Side-chain substitutions in a nanobody against CDP-6-deoxy-delta-3,4-glucoseen reductase

The nanobody covers a patch of CDP-6-deoxy-delta-3,4-glucoseen reductase, from Pseudomonadota, where a helix lies beside strands and their adjoining loops. Every structure and outcome here comes from computational prediction, and none has been checked by experiment.

Target sequence: MNASVIALDRLLDERRVWKGQAQKTPSSSQPSGHSRLDASLPSGGWPEAALSEILLPRPGLGELQLLWPTLARLSQAGERLLLIAPPFLPYAPAWQLAGIDLHCLEIVHANEEDALWAAEQCLRSGSCGAVLCWPEHASDRALRRLQVAAETGQTLGFAYRPASAAHNPSPAALRLLLEGPAQVRVLKCRGGLAPARAIAL

Starting nanobody: QVQLVESGGGLVQAGGSLRLSCAASGFNIRYTIMYWYRQAPGKEREWVAAILSVLGITEYADSVKGRFTISRDNAKNTVYLQMNSLKPEDTAVYYCYVSLLGSYWGQGTQVTVSA

Structure prediction before any mutation:
């Protein structure tokens, strides 16, 4: 190997480093609306056409408020929002104050198994801006179906799960752990290394 | 109170058609998944079709694909099963079903397909 061949390899390696800057995940058209979170994600927002998991040790940590800027943006654009078997009764005034157009909000009531089927169908349909579900006991196969359905329908999927789910791998493109009000940790993000520190929203 | 009332069953010759209706009350079918099941004499109850009412998305058991069509009219709070090209093995009691906080079944409607 002569020196000119090594120099070319070096230039291609520098192109890989420069390409590493350009190898960034394409910018997402789906900002989370939380500037610090968006700055920490490889795509600058929610992964496109993908499942994102939101893990929490208990309800009431701002898990809905995490999504309100996204849901407001989507509903104001006329996109349908599907809540699949939510474990709570939505309090309409709070959602309206967050800027969410309730005419775009639909709820599906179902047991856990049927809820997974409904979430998959809504994601795959391509007729929803976002689908939210609460798959407490979902298998890896069920989560993979949701991920594939989100890709097929070009839809944002959000799965709220207990914090204990972090002990198992997941096919989701993004995994967030809520550690407290307005405090999230990125456990997994497609296209880059997860930030080492929790993010204050 | 949640109630499901099926109608439209009867006797029909093989190759014929029937349309079943399920009138729902006590809840709004729009926000649910609605199902048809059937039970032939001496057999276990089996799933036939499902509809996700909000989007109108359907799924069918393999044995009825291409012959049966589930549909809904959210304004009438009613689910339908259009059964075409009926076969003697379609003879059964047909049930409307919904799963909410509990399991709710209609009383069923008899469909009999003669050879």
């Amino acid at each position: 190997m002569n020196a000119s061949v090594i120099a070319l390899d070096r230039l291609l390696d520098e192109r890989r480093v420069w390409k590493g800057q350009a190898q960034k995940t394409p910018s997402s058209s789906q900002p989370s609306g939380h500037s610090r979170l968006d700055a920490s994600l490889p795509s600058g927002g929610w992964p496109e056409a993908a499942l994102s998991e939101i893990l929490l040790p208990r309800p009431g940590l701002g898990e809905l408020q995490l999504l309100w800027p996204t849901l407001a943006r989507l509903s104001q654009a006329g996109e349908r929002l599907l809540l699949i078997a939510p474990p709570f009764l939505p309090y309409a005034p709070a959602w309206q104050l967050a800027g969410i157009d309730l005419h775009c909000l639909e709820i599906v009531h179902a047991n856990e198994e049927d809820a997974l089927w409904a979430a998959e169908q809504c994601l795959r349909s391509g007729s929803c801006g976002a689908v939210l579900c609460w798959p407490e006991h979902a298998s890896d196969r069920a989560l993979r179906r949701l991920q594939v359905a989100a890709e097929t329908g070009q839809t944002l999927g959000f799965a709220y799960r207990p914090a204990s789910a972090a002990h198992n791998p997941s096919p989701a493109a993004l995994r967030l752990l809520l550690e407290g009000p307005a405090q999230v940790r990125v456990l997994k993000c497609r296209g880059g290394l997860a930030p080492a520190r929790a993010i204050a929203l | 109170q949640v109630q499901l009332v099926e109608s439209g069953g009867g006797l029909v010759q093989a190759g014929g058609s029937l349309r079943l209706s399920c009138a729902a009350s006590g809840f709004n079918i729009r926000y649910t998944i609605m199902y048809w099941y059937r039970q032939a004499p001496g057999k276990e109850r089996e799933w036939v079709a499902a509809i996700l009412s909000v989007l109108g998305i359907t799924e069918y058991a393999d044995s009825v694909k291409g012959r049966f069509t589930i549909s809904r009219d959210n304004a009438k709070n009613t689910v339908y099963l259009q059964m075409n090209s009926l076969k003697p093995e379609d003879t059964a009691v047909y049930y409307c079903y919904v799963s909410l906080l509990g399991s709710y079944w209609g009383q069923g409607t008899q469909v009999t397909v003669s050879a």

Residues are numbered sequentially along each chain, not by an antibody scheme. The target's helix contributes D114, W117, A118, Q121, C122 and S125. Its strands supply L82, E106, I107 and V108, and its loops add R80, H109, A110, N111 and S127. Each round alters the baseline, the best design so far, which at first is the starting nanobody.

Round 1. The substitutions Y31L in CDR1 and L55E in CDR2 make the nanobody far less likely to bind, by the model. In the baseline, Y31 lies against the target's I107 and shares a backbone-to-backbone hydrogen bond with H109, while L55 rests on the target's R80 and C122. The variant has no reliable placement, so its contacts cannot be read and the two changes cannot be separated. Neither is kept.

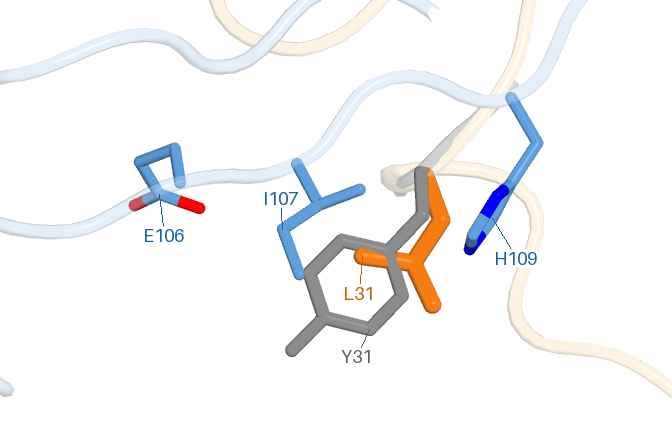
Y31L near the target's E106, I107 and H109, with the variant laid onto the earlier design's pose, the old side chain in gray, the new one in orange and target residues in blue. Only one of the repeated predictions is pictured each time, with dashes for its possible hydrogen bonds; the description keeps to bonds found in a majority of the models.

Round 2. L55E alone brings a large predicted loss, again without a trustworthy pose. Glutamate might seem a natural partner for the target's R80, but leucine also covers C122, and a carboxylate is costly to withdraw from water. That cost may outweigh any attraction. This substitution could account for round 1 by itself, leaving Y31L unjudged. The baseline stands.

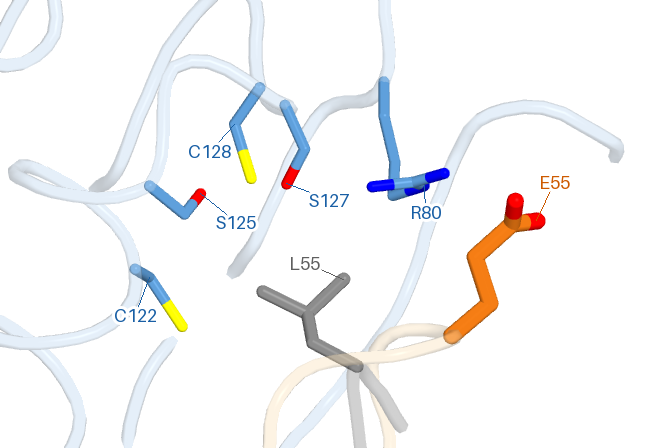
L55E with the target's R80, C122, S125 and S127.

Round 3. With L55I, the modelled interface deteriorates. Isoleucine keeps the contact with the target's C122 but loses R80. The nanobody's V54 gains a backbone hydrogen bond to R80 and a contact with L82, while its R30 comes close to the like-charged R80. Isoleucine is as hydrophobic as leucine but branches nearer the backbone, so shape probably matters here too. Leucine stays.

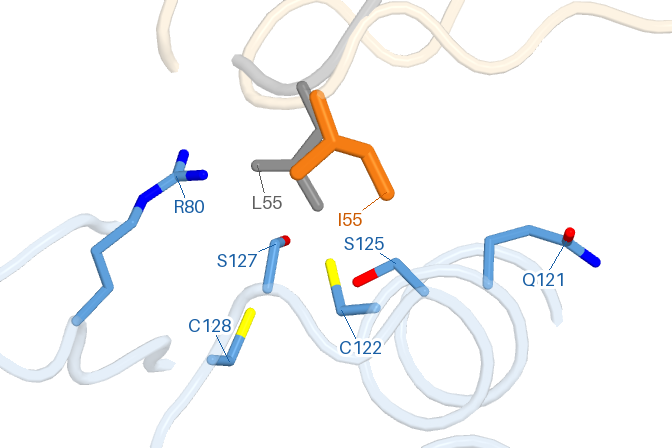
L55I among the target's R80, Q121, C122 and S125.

Round 4. I33V/L55Y is predicted to destabilize the complex severely. The baseline's I33, in CDR1, sits against D114 and W117 on the target's helix. Valine shortens that side chain, while tyrosine adds bulk at position 55. The model cannot place the variant with confidence, so neither change can be singled out, and both are dropped.

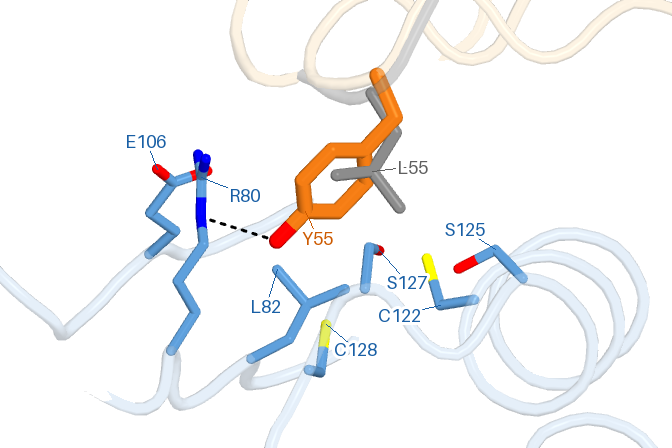
L55Y with the target's R80, L82, C122 and S125.

Round 5. The predicted effect of S53L/S99Y is positive. In CDR3, S99 forms a hydrogen bond to the target's N111, whereas Y99 lays a broad side chain against both A110 and N111. Position 53, in CDR2, has no steady target contact before or after. Elsewhere, the nanobody's Y35 settles against D114, V54 gains a backbone hydrogen bond to R80, and R30 approaches R80. L55 loses R80, and E59 loses its hydrogen bond to W117. Tyrosine offers the more direct explanation, though an indirect effect of L53 is possible. Both substitutions enter the baseline.

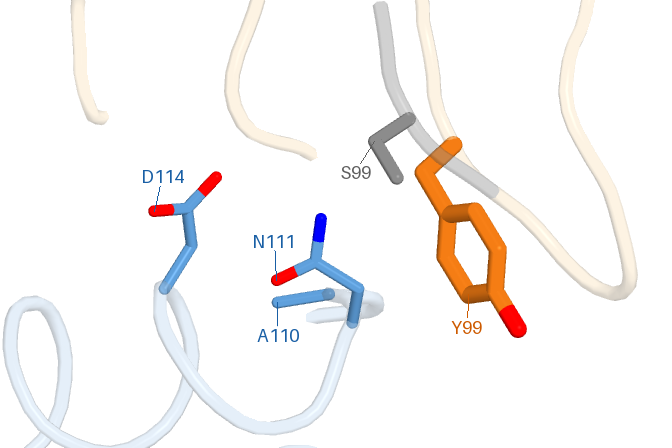
S99Y beside the target's A110, N111 and D114.

Round 6. R30W/V54E produces a steep predicted loss. The baseline's R30 forms a salt bridge with the target's E106, despite lying near R80, and V54 nestles against L82 and V108. Tryptophan cannot make that salt bridge, and glutamate brings charge to a nonpolar spot. Either could be responsible, and the variant's pose is too uncertain to say more. The baseline is unchanged.

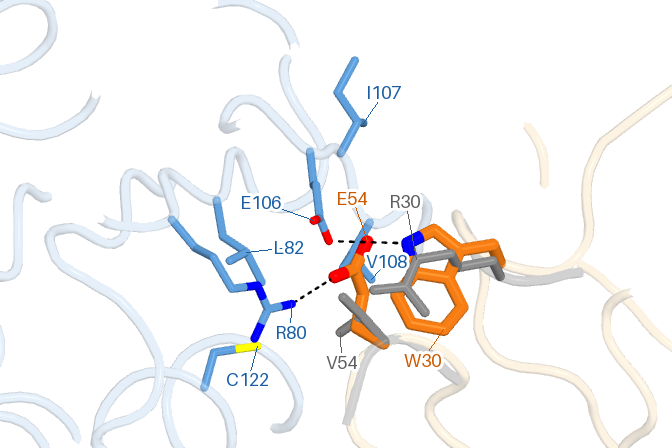
R30W and V54E with the target's R80, L82, E106 and V108.

Round 7. Y31Q makes the nanobody more likely to bind, by the model. Glutamine gives up tyrosine's contact with the target's I107 and retains the backbone hydrogen bond with H109, which needs no particular side chain. The ring is evidently dispensable, but no new contact explains the gain. Q31 is carried forward.

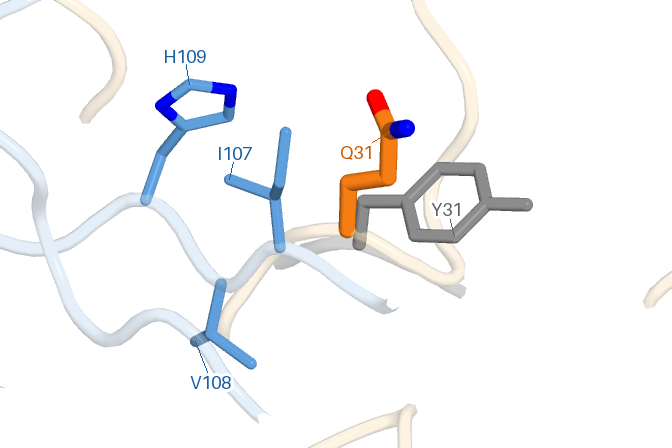
Y31Q alongside the target's I107, V108 and H109.

Round 8. Under Q31F/Y99S, the modelled interface deteriorates sharply. F31 keeps the backbone bond with the target's H109 and adds nothing. S99 recovers its hydrogen bond to N111 but gives up the packing against A110 and N111. Several shifts from round 5 also reverse: Y35 no longer presses against D114, V54 loses its bond to R80, L55 returns to R80, and E59 bonds to W117 again. L52 also loses Q121. Since L53 is still present, this hints that position 99 influences how the whole nanobody sits, although F31 may share in the loss. The variant is discarded.

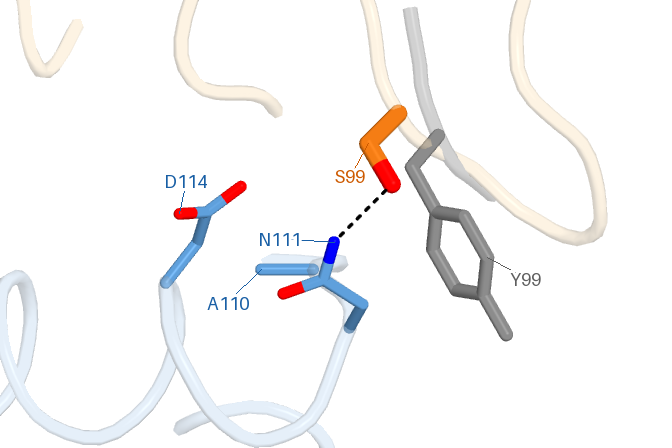
Y99S near the target's A110, N111 and D114.

Round 9. For Q31I/I33V, the predicted effect is strongly negative. I31 preserves the backbone bond with the target's H109 and adds side-chain contact with it. V33 still touches W117 but no longer reaches D114. The shorter side chain plausibly leaves a gap against the helix, though I31 could also contribute. Neither substitution is retained.

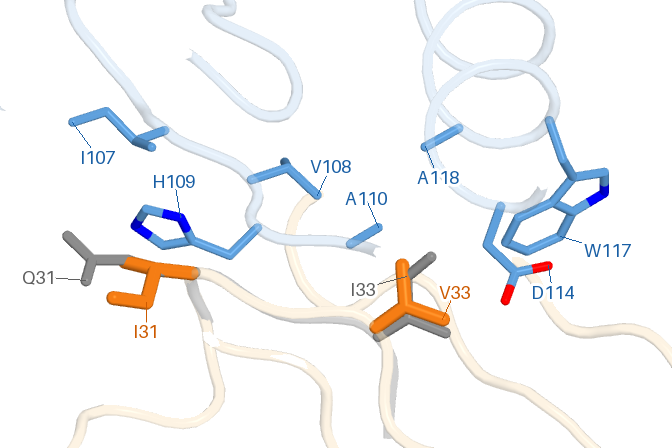
Q31I and I33V with the target's H109, D114 and W117.

Round 10. Q31K/L52T leaves the nanobody much less likely to bind, by the model, with no dependable pose. The baseline's L52, in CDR2, bridges strand and helix, touching the target's V108, W117, A118 and Q121. A smaller, more polar threonine would be expected to fill that largely hydrophobic space poorly. The effect of lysine at position 31 cannot be separated out, and the baseline holds.

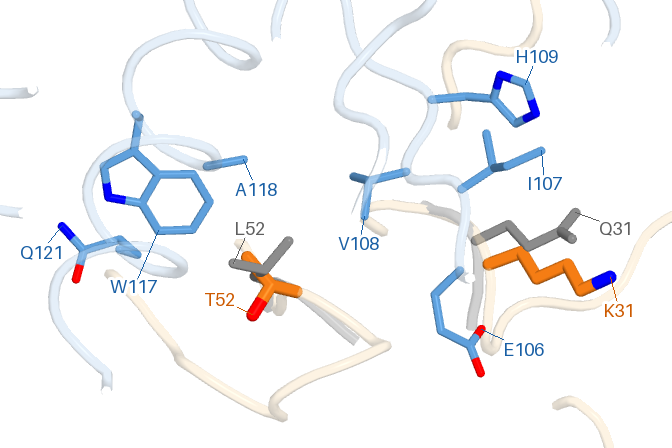
Q31K and L52T with the target's V108, H109, W117, A118 and Q121.

Round 11. I57V/Y99L gives a predicted loss. In CDR2, I57 touches the target's Q121, and V57 touches both Q121 and W117. L99 contacts A110 and N111, just as tyrosine does. No partner disappears, so the contacts alone do not explain the result, though a flat ring may cover this target loop better than leucine can. The pair is set aside.

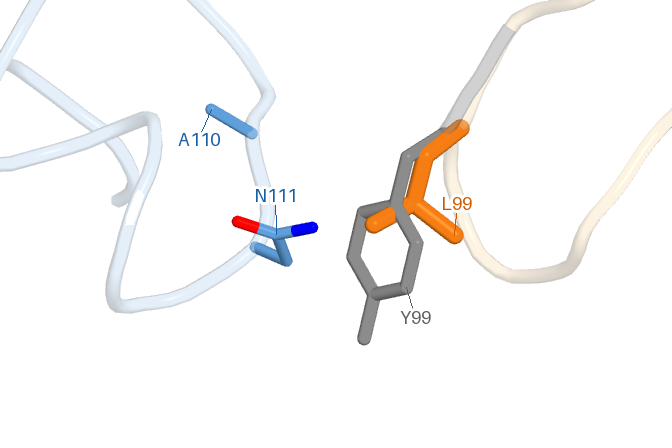
Y99L beside the target's A110 and N111.

Round 12. V54D is predicted to destabilize the complex greatly. Valine makes a backbone hydrogen bond to the target's R80 and fits against L82, E106 and V108. Aspartate trades all of this for a salt bridge with R80, and its negative charge ends up near that of E106. Lost packing and repulsion probably outweigh the new ion pair, a reading that also fits V54E in round 6. Valine remains.

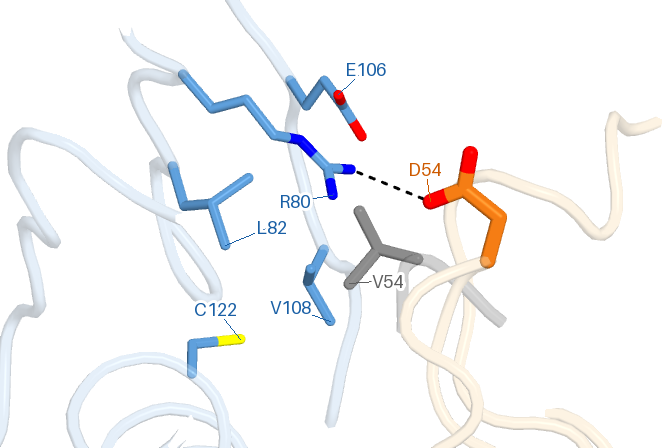
V54D among the target's R80, L82, E106 and V108.

Round 13. A large predicted loss follows T32M/L55D. In CDR1, T32 only grazes the target's V108 and H109, while M32 rests against H109. L55, which in this baseline lies along Q121, C122 and S125, gives way to an aspartate that forms a salt bridge with R80 and abandons those helix contacts. M32 is not tested alone, but the result agrees with L55E in suggesting that an acid is a poor replacement here. Both changes are dropped.

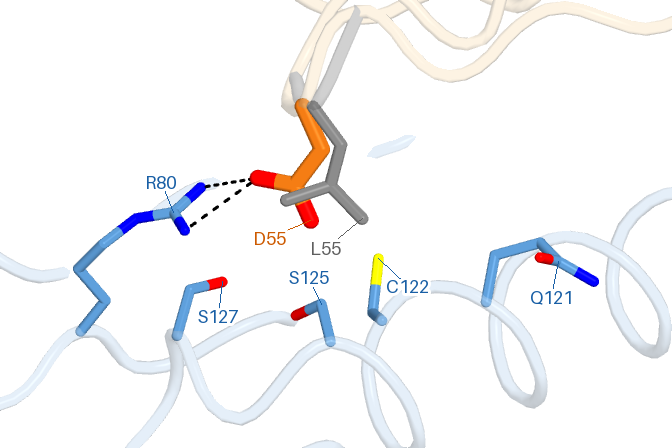
L55D with the target's R80, Q121, C122 and S125.

Round 14. With L55Y on its own, the predicted effect is negative. Tyrosine keeps the target's C122 and S125 and reaches R80 and S127, but it loses Q121, and the nanobody's V54 loses its backbone bond to R80. The larger ring may nudge CDR2 out of its preferred position, so a wider reach need not mean a better fit. The baseline keeps leucine.

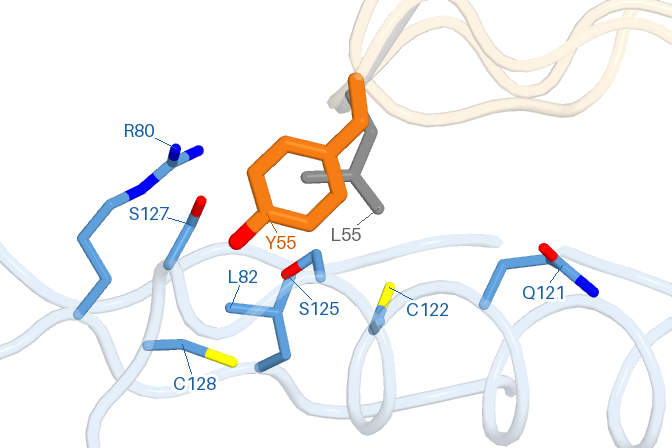
L55Y with the target's R80, Q121, C122, S125 and S127.

Round 15. With I57V/L100Y, the modelled interface improves. V57 again adds the target's W117 to its contact with Q121. In CDR3, Y100 lies against H109 as leucine did, and an aromatic ring may suit the histidine better. Neither substitution is isolated, but the presence of V57 in a gain makes Y99L the likelier cause of the loss in round 11. Both join the baseline.

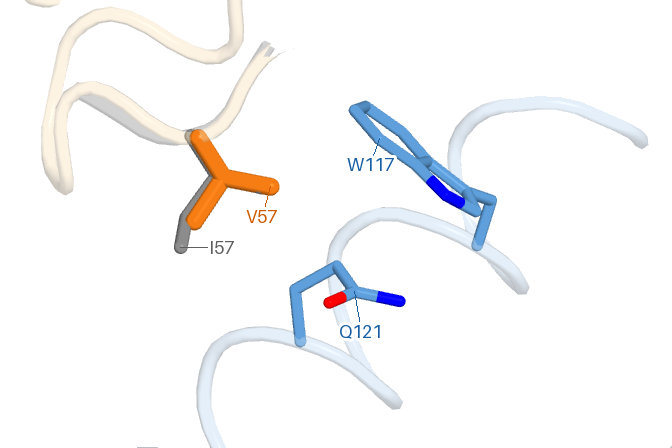
I57V next to the target's W117 and Q121.

Round 16. L52S/L55P makes the nanobody far less likely to bind, by the model, and its placement becomes uncertain. Serine removes most of the side chain that spans the target's V108, W117, A118 and Q121. Proline replaces the leucine along Q121, C122 and S125 and also constrains the CDR2 backbone. Either could disrupt the fit, and neither is adopted.

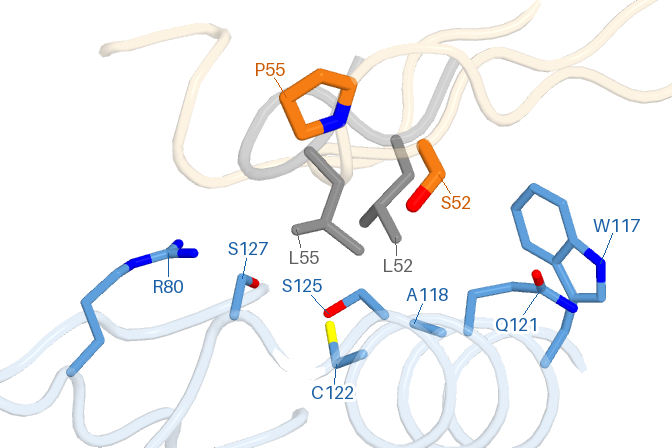
L52S and L55P with the target's W117, A118, Q121, C122 and S125.

Round 17. I33V/Y100L results in a large predicted loss. V33 once more keeps the target's W117 and loses D114, L100 still touches H109, and the nanobody's V54 loses contact with E106. Every variant carrying V33 fares much worse, which suggests that isoleucine's extra carbon matters, although V33 always arrives with another change. The baseline is retained.

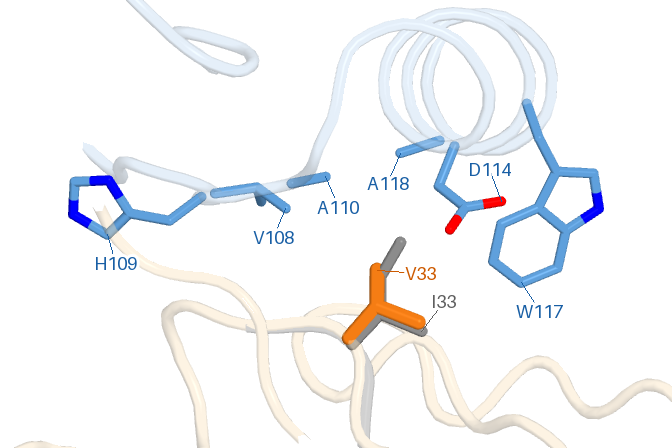
I33V with the target's D114, W117 and A118.

The best design is the one from round 15, carrying Y31Q/S53L/I57V/S99Y/L100Y. Its interface is predicted with confidence, and by the model it is far more likely to bind than the starting nanobody.

Final nanobody: QVQLVESGGGLVQAGGSLRLSCAASGFNIRQTIMYWYRQAPGKEREWVAAILLVLGVTEYADSVKGRFTISRDNAKNTVYLQMNSLKPEDTAVYYCYVYYLGSYWGQGTQVTVSA

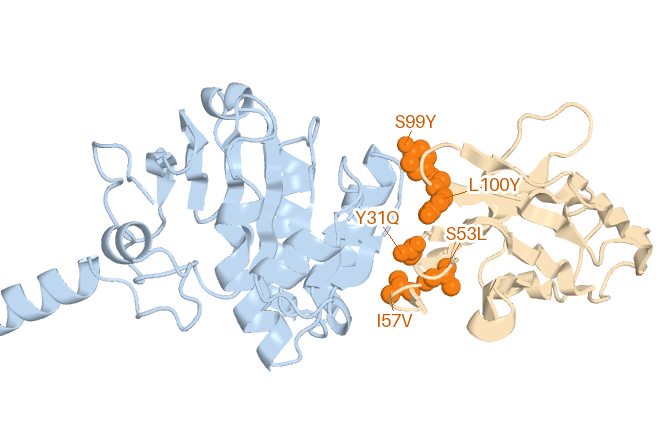
The whole final complex, with the target in pale blue, the nanobody in pale orange and the side chains that differ from the start as orange spheres.

The predictions favor a closely fitted hydrophobic core against this target. On the nanobody, that means L52 between the target's V108 and its helix, V54 against L82 and V108, L55 along Q121, C122 and S125, and I33 reaching both D114 and W117. Leucine outperforms every alternative tried at position 55, while the evidence for I33 and L52 comes only from paired substitutions. V57 and E59 add to the cover over W117.

Around this core, the favored design keeps a salt bridge from R30 to the target's E106, a hydrogen bond from Y35 to D114, and backbone bonds from V54 to R80 and from position 31 to H109. Glutamine is preferred to tyrosine at position 31. In CDR3, the predictions lean toward aromatic side chains, with Y99 over A110 and N111 and Y100 against H109, though neither is tested alone.

The model disfavors acids at positions 54 and 55, even when they pair with the target's R80. It also argues against extra bulk or a different branching at position 55 and, less directly, against smaller side chains at positions 33 and 52.